# Design review: a nanobody against the Cytospora CipC-like protein

The target was the CipC-like antibiotic response protein from Cytospora.

Target sequence: MVFGFGESKDARDQVYDGQPHEGHTSHELIGSAAGFEAVRLWEKKQREEGKPVEHSTAKELIAAAAGFEVDKLIETKGLDFVDREKAKHQAKRQAEELYNQQYGEREQFHPDHEGPREFQGY

Starting nanobody, numbered sequentially along the chain: QVQLVESGGGLAQAGGSLRLSCAASGRTSSIFGMAWFRQPPGKEREFVAAGKWNGDSTYYADSVKGRFTISRDNAKNTVYLQMNSLKPEDTAVYYCAAFVRISSTSDILNNYWGQGTQVTVSS

Computed backbone of the complex, before any changes:
């Protein structure tokens, strides 16, 4: 199941701002949080560099980044009980869906294009 | 703060093999993961493979799965892409990218790119 921006932002805030514990943490929660964060951080970097990026390149970079973000969460939050491969799969799907929702109707990612409201405030 | 230099490209016959290298220098302790991308002639850059810097986590594009292997030499700060069973459609400029963690903010994804190495696979 893939979330929209609001739900994945809530997942991100719950996971990154808290300490997830086994009774309330799933690979879907970790994956959705990681996916949101991967897109947020990726586009923050691209806006700082001021360069357009083709959709296929952007999505593949974001998917790779989402997988790495799951690794980071598991390692830094002590989440070895989470199924790492399922969390990575969820994170990649979540990140690609969020990217498509925001930028998919455009010709390519461009740093001047408006970003998601949910990325503001971080 | 991270410099990447690709090498090992060249000309290969279909069915042959090549090994690409990506040597990292500078602040390599901040690298969290490495990835390979390729840009075929006249086409958009596409993902090939990714691996965690200090672990067993790897991910491959479907088009190369089973033929390409990403690996790392811990002592040399070098990532490799072993390309077996090469096909003419593998012809591309291959780039490595480093994904880093910025310690002050826990931010990831400060991507660094190499300059690329050409791989040409003839029939």
């Amino acid at each position: 199941m893939v979330f929209g921006f609001g739900e994945s932002k809530d997942a991100r805030d719950q996971v990154y701002d808290g300490q997830p514990h086994e009774g309330h943490t799933s690979h879907e929660l970790i994956g959705s949080a990681a996916g949101f964060e991967a897109v947020r951080l990726w586009e923050k970097k691209q806006r700082e560099e001021g360069k357009p990026v083709e959709h296929s390149t952007a999505k593949e970079l974001i998917a790779a980044a989402a997988g790495f973000e799951v690794d980071k969460l598991i390692e830094t939050k002590g989440l070895d009980f989470v199924d790492r491969e399922k969390a990575k799969h969820q994170a990649k799907r979540q990140a690609e869906e969020l990217y498509n929702q925001q930028y998919g109707e455009r010709e390519q990612f461009h740093p001047d294009h408006e970003g998601p409201r949910e990325f503001q405030g971080y | 703060q991270v410099q990447l230099v690709e090498s090992g490209g060249g000309l290969a016959q279909a069915g042959g093999s090549l090994r690409l290298s990506c040597a990292a220098s500078g602040r390599t302790s901040s690298i969290f993961g490495m990835a390979w991308f390729r840009q075929p002639p006249g086409k958009e850059r596409e993902f090939v493979a990714a691996g965690k810097w200090n672990g067993d986590s790897t991910y491959y594009a479907d088009s190369v799965k089973g033929r390409f292997t990403i690996s790392r030499d811990n002592a040399k700060n070098t990532v490799y892409l072993q390309m077996n069973s090469l096909k003419p459609e593998d012809t591309a400029v291959y780039y490595c990218a480093a994904f880093v963690r910025i310690s002050s903010t826990s931010d990831i994804l400060n991507n660094y790119w190499g300059q690329g190495t050409q791989v040409t696979v003839s029939s």

All structures and binding outcomes here were computed predictions, not measurements.

## 1. Y59F and S104P

In the Y59F/S104P variant, predicted recognition of the target improved over the starting design, which had no reliable docked position. Without the tyrosine hydroxyl, Phe59 in CDR2 lay against target Lys88 and Lys92, whose long aliphatic stems can suit a nonpolar ring. Pro104 in CDR3 made no lasting contact, though it may have stiffened the loop. Their contributions could not be separated, and both entered the current lead.

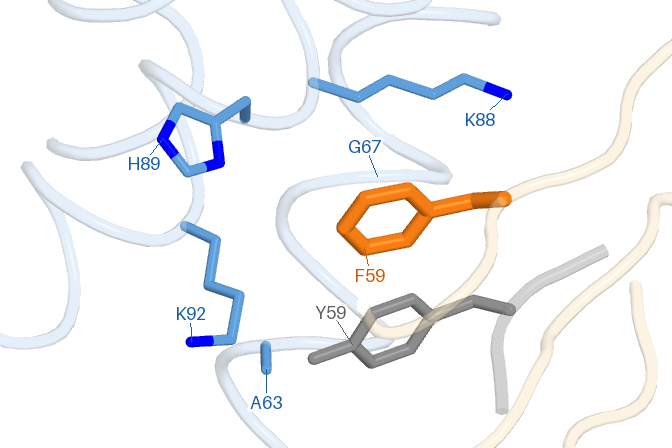
Y59F near target Lys88 and Lys92, with the old side chain in gray, the new one in orange and target residues in blue. Only one of the repeated predictions is pictured each time, with dashes for its possible hydrogen bonds; only those that persist from model to model count as bonds in the text.

## 2. D107Y and L109I

The D107Y/L109I variant was dropped, as it was predicted to bind far worse than the current lead. In CDR3, Asp107 had rested on target Leu41, while Leu109 had grazed target Lys45. After the replacements, the nanobody had no convincing placement. A bulky ring at 107 or β-branching at 109 could have distorted the loop.

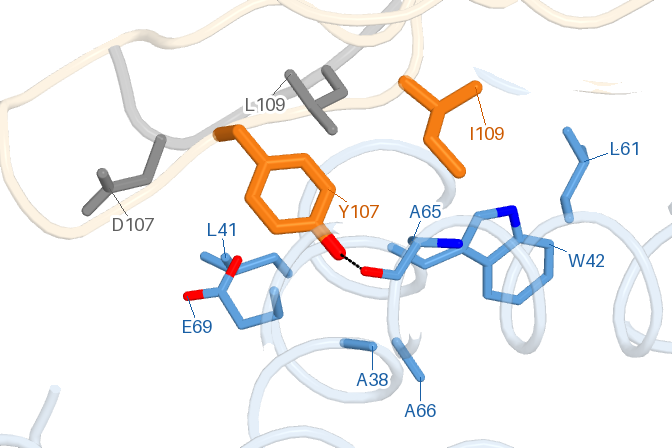
D107Y and L109I with target residues including Leu41, Trp42 and Leu61.

## 3. K52Y and L109W

The modelled interaction between the target and the K52Y/L109W variant suffered badly, and the pair was discarded. Lys52 in CDR2 had lain along target Phe68 and Asp71 and formed a salt bridge with target Glu75. Tyrosine could not supply that charge, and tryptophan added considerable bulk where the binder's Leu109 had only brushed the surface. Either might explain why the variant no longer docked reliably.

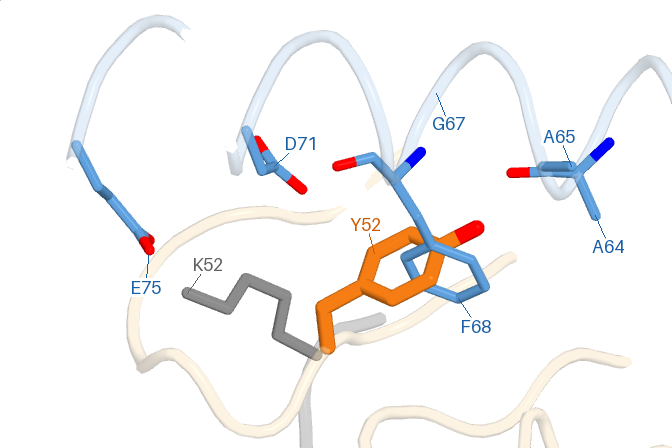
K52Y near target Phe68, Asp71 and Glu75.

## 4. F32S and D107T

In the F32S/D107T variant, predicted recognition was much poorer than in the current lead, which stayed in place. Phe32 in CDR1 had packed against target Phe68, an aromatic pairing that serine could not reproduce. Threonine also removed the charge from the binder's position 107, beside target Leu41. No dependable complex emerged, and neither replacement could be singled out.

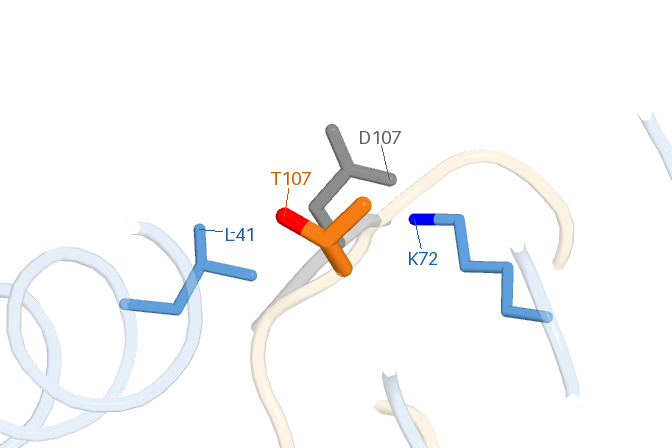
D107T near target Leu41 and Lys72.

## 5. T105S

The T105S variant was a keeper, predicted to bind far better, and became the current lead. Neither threonine nor serine at this CDR3 position held a steady contact with the target. The gains appeared elsewhere: framework Phe47 met target Ala63, the binder's Phe59 reached target Gly67, and its Asp107 formed a backbone hydrogen bond with target Lys72. Removing the branching methyl group may have let the loop relax and the whole nanobody sit closer.

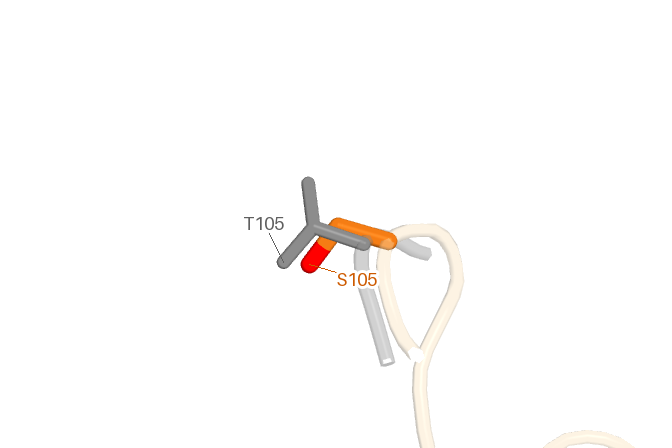
T105S, with no target residue close enough to be drawn.

## 6. F59Y and P104S

The predicted interaction with the F59Y/P104S variant suffered heavily, so the current lead was retained. These replacements restored the starting residues while keeping Ser105. The binder's Phe59 had covered target Ala64, Gly67 and Lys88, whereas Tyr59 leaned on target Lys92 instead. Position 104 stayed clear of the target.

Framework Arg45 lost its packing and salt bridge with target Glu60, and Phe47 left target Ala63, although CDR3 Phe99 picked up target Ala65. Ser105 therefore appeared to need Phe59, Pro104 or both.

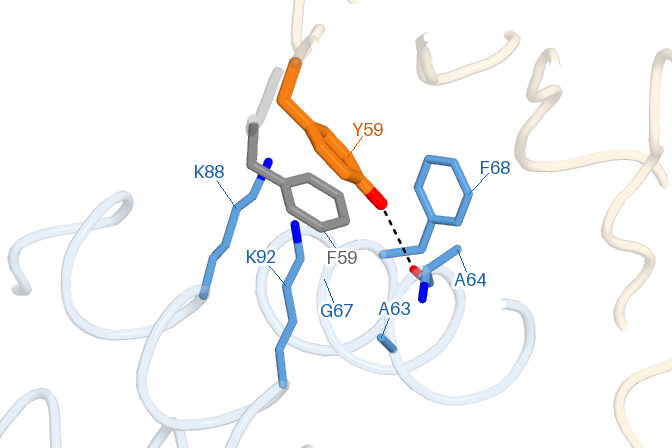
F59Y near target Ala64, Gly67, Lys88 and Lys92.

## 7. F59Y and N111Q

In the F59Y/N111Q variant, computed recognition was far poorer than in the current lead, and neither replacement was kept. Asn111 in CDR3 had packed against target Leu61, but the variant had no trustworthy pose to show where glutamine went. A hydroxyl at binder position 59 may have been hard to bury against target Ala64 and Gly67, whose side chains offer no hydrogen-bond partner, though the longer amide could also have contributed.

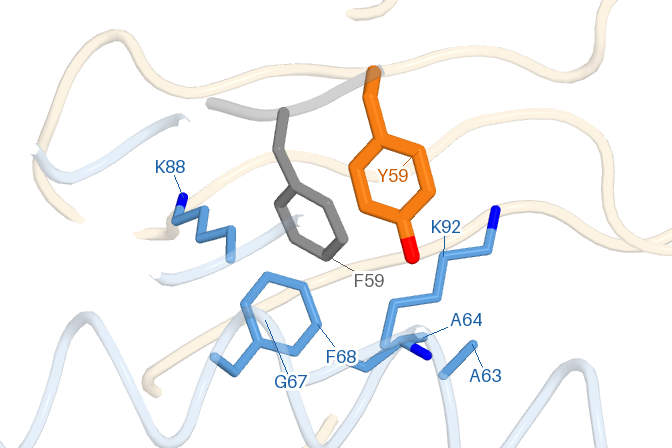
F59Y with target residues including Ala63, Ala64, Gly67 and Lys88.

## 8. R101P and N111Q

The R101P/N111Q variant was kept as the current lead, with better predicted binding. Gln111, one methylene longer than asparagine, preserved the packing on target Leu61 and added a hydrogen bond to target Lys45. CDR3 position 101 had no stable contact as arginine or proline, so any effect there was probably on loop shape.

In the framework, Glu44 gained a hydrogen bond to target Ser56, Glu46 gained a backbone hydrogen bond to target Glu60, and Phe47 packed against that same glutamate. Credit belonged to the pair, but the accommodation of Gln111 made Tyr59 the likelier problem in the previous variant.

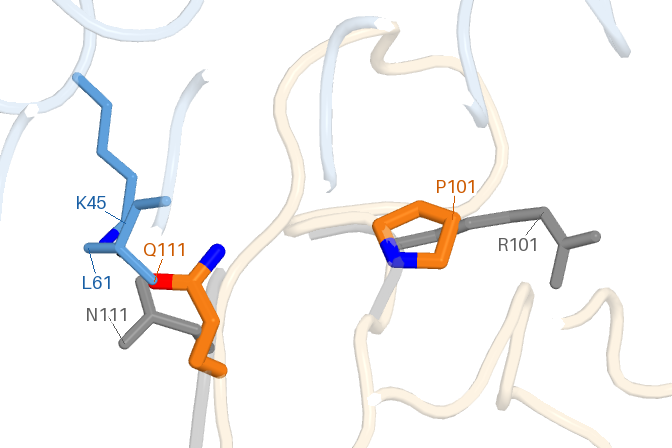
N111Q and R101P with target Lys45 and Leu61.

## 9. K52E and I108V

The modelled interaction with the K52E/I108V variant suffered severely, leaving the current lead unchanged. The binder's Lys52 had packed against target Asp71 and Glu75 and paired with the latter's charge, so glutamate would be expected to repel both. Valine also shortened CDR3 Ile108, which had rested on target Lys44 and Lys45. The variant found no settled pose; charge reversal was a plausible cause but was not tested alone.

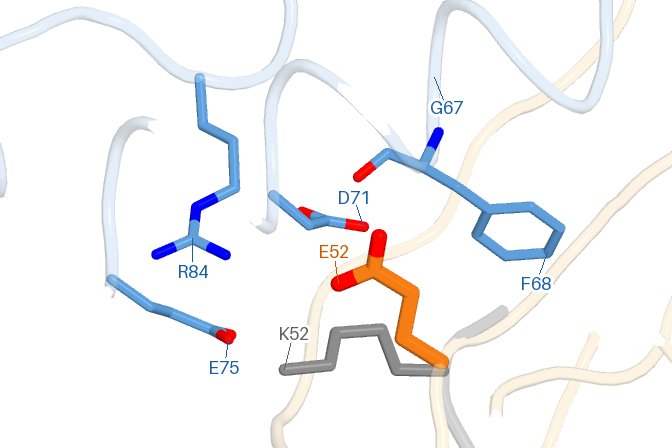
K52E near target Asp71, Glu75 and Arg84.

## 10. G51D and F59Y

In the G51D/F59Y variant, predicted recognition fell far below that of the current lead, and the pair was rejected. Gly51 in CDR2 had only skimmed target Phe68, while the binder's Phe59 had contacted target Gly67, Lys88 and Lys92. No credible docking remained. Aspartate may have been unfavorable near an aromatic surface, but Tyr59 had also been present in earlier steep declines.

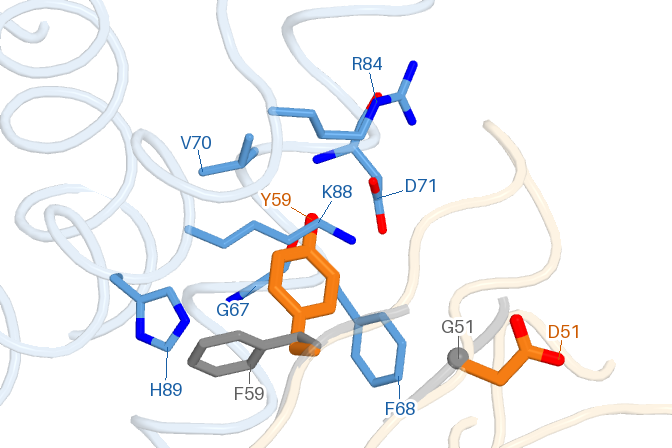
F59Y and G51D near target Gly67, Phe68, Asp71 and Lys88.

## 11. F32Y

The F32Y variant brought no clear gain or loss in predicted binding, and the current lead kept Phe32. Both rings packed against target Phe68 and Lys72. The aromatic surface seemed to be what mattered at this CDR1 position, with the hydroxyl tolerated but adding nothing evident.

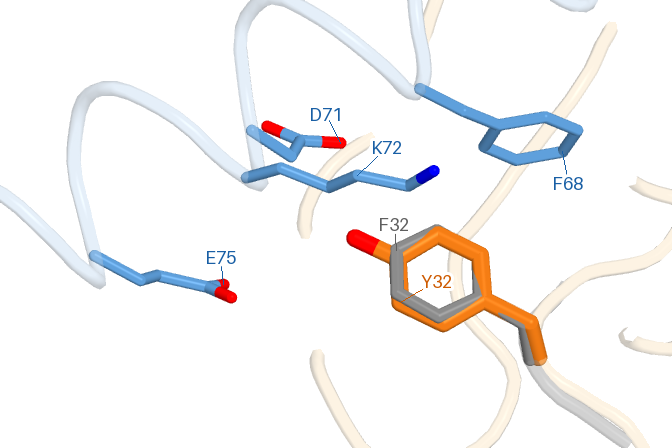
F32Y near target Phe68, Asp71, Lys72 and Glu75.

## 12. F59L

The predicted interaction with the F59L variant benefited, and it became the current lead. Leucine gave up phenylalanine's contact with target Gly67 but still packed on target Lys88 and Lys92. Meanwhile, the binder's Phe32 reached target Asp71, and its Phe47 reached target Lys92. Position 59 evidently did not need a ring, and a smaller nonpolar side chain may have allowed other residues to approach more closely.

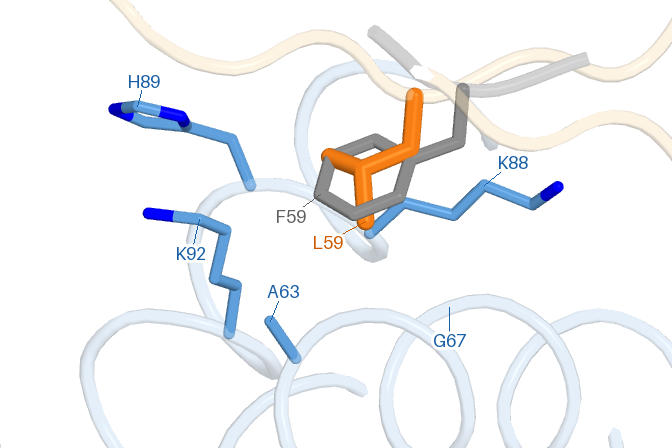
F59L near target Gly67, Lys88 and Lys92.

## 13. G51R

In the G51R variant, computed recognition was about equal to that of the current lead, so Gly51 stayed. Arginine, like glycine, made only glancing contact with target Phe68. Its long side chain presumably pointed away from the interface, which argued against size alone as a problem for the earlier Asp51.

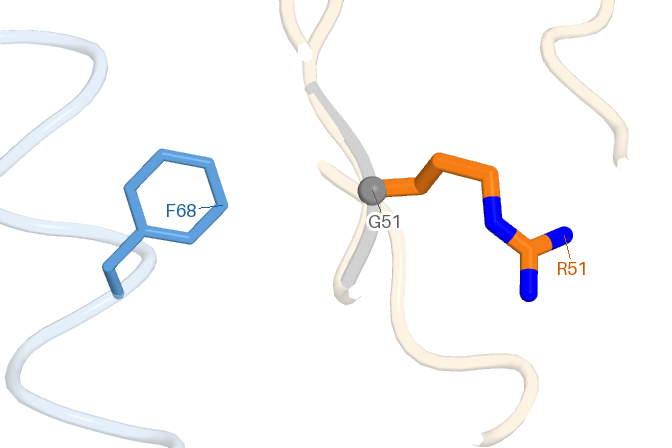
G51R beside target Phe68.

## 14. S57P

The S57P variant was dropped, with much worse predicted binding. Ser57 in CDR2 had hydrogen-bonded to target Asp71 and Lys88 and packed against target Arg84. Proline, which has neither a hydroxyl nor a backbone NH, kept only a faint touch on Lys88. The binder's Phe32 and Phe47 also lost their contacts with target Asp71 and Lys92, respectively, suggesting that the serine helped seat the wider interface.

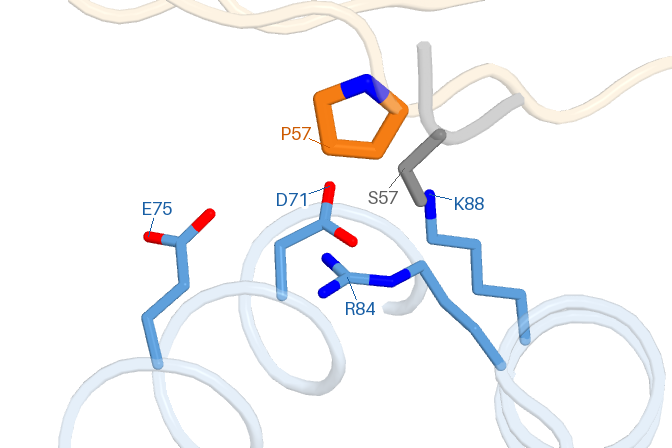
S57P near target Asp71, Arg84 and Lys88.

## 15. D107T and N110R

The modelled interaction with the D107T/N110R variant suffered greatly, and the current lead stood. In CDR3, Asp107 had packed on target Leu41 and made a backbone hydrogen bond with target Lys72, while Asn110 had hydrogen-bonded to target Lys45. The variant could not be placed with confidence. Removing a negative charge and adding a positive one near these lysines was probably unfavorable, though the shares were unknown.

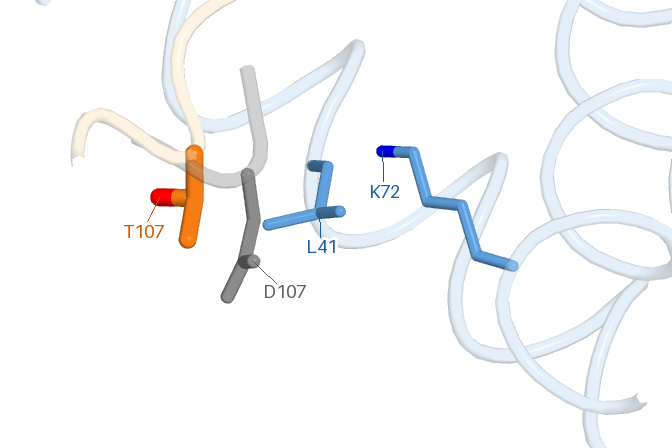
D107T with target Leu41 and Lys72.

## 16. S57Y

In the S57Y variant, predicted recognition was far poorer than in the current lead, which kept Ser57. Tyrosine retained a hydroxyl but carried it at the end of a large ring, and no reliable pose formed. Together with the proline result, this suggested that the site among target Asp71, Arg84 and Lys88 needed a small hydrogen-bonding residue.

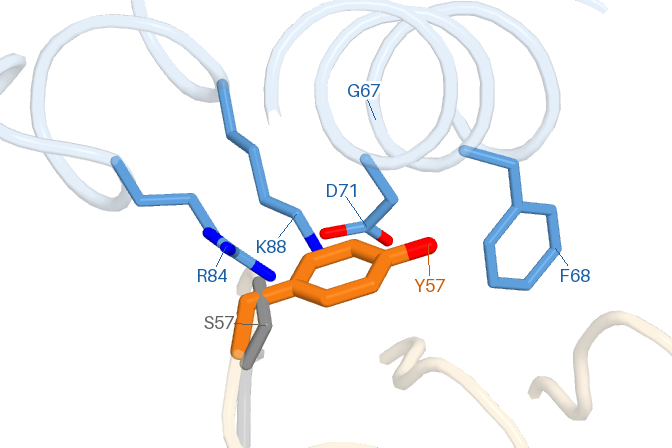
S57Y near target Asp71, Arg84 and Lys88.

## 17. I108T

The I108T variant was also dropped, being predicted to bind far worse. The binder's Ile108 had packed against target Lys44 and Lys45, whereas threonine contacted target Leu41 instead. The hydrogen bond from binder Gln111 to target Lys45 disappeared as well. A shorter, polar side chain probably could not cover the lysine stems and hold this stretch of CDR3 in place.

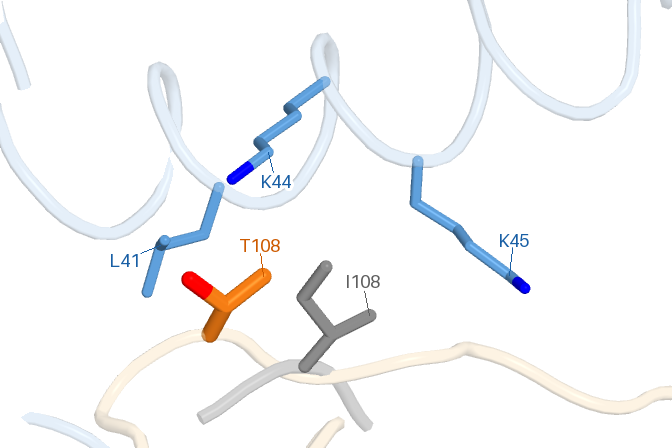
I108T near target Leu41, Lys44 and Lys45.

## The final design and what the predictions favored

The best design was the lead from variant 12, carrying F59L, R101P, S104P, T105S and N111Q. It had a confidently modelled interface and was predicted to bind far better than the starting nanobody.

Final sequence: QVQLVESGGGLAQAGGSLRLSCAASGRTSSIFGMAWFRQPPGKEREFVAAGKWNGDSTLYADSVKGRFTISRDNAKNTVYLQMNSLKPEDTAVYYCAAFVPISPSSDILNQYWGQGTQVTVSS

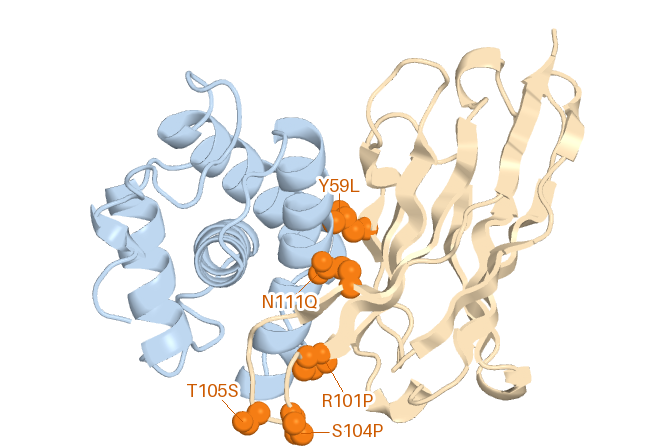
The final complex, with the target in pale blue, the binder in pale orange and side chains that differ from the start as orange spheres.

The predictions favored nonpolar cover for the target's helical face. The binder's Phe32, Ala50, Phe99 and Leu109 gathered around target Phe68, with phenylalanine or tyrosine serving at 32, while its Phe99 and Trp113 covered target Leu61. Framework Phe37, Arg45, Glu46 and Phe47 engaged target Glu60, although these positions were never varied.

Against the target's lysines, the predictions preferred hydrophobic side chains of the right size: leucine at binder position 59 and isoleucine at 108. Polar contacts came from the binder's small Ser57, its positive Lys52 facing target Glu75, and its Asn110 and Gln111 amides facing target Lys45. Away from direct contact, they favored serine at 105, with prolines at 101 and 104 supported only in combination with other replacements.

The clearest replacements to avoid were proline or tyrosine at binder position 57 and threonine at 108. Tyrosine at 59 and the loss of Lys52 or Asp107 also accompanied large predicted declines whenever introduced, though always alongside a second replacement.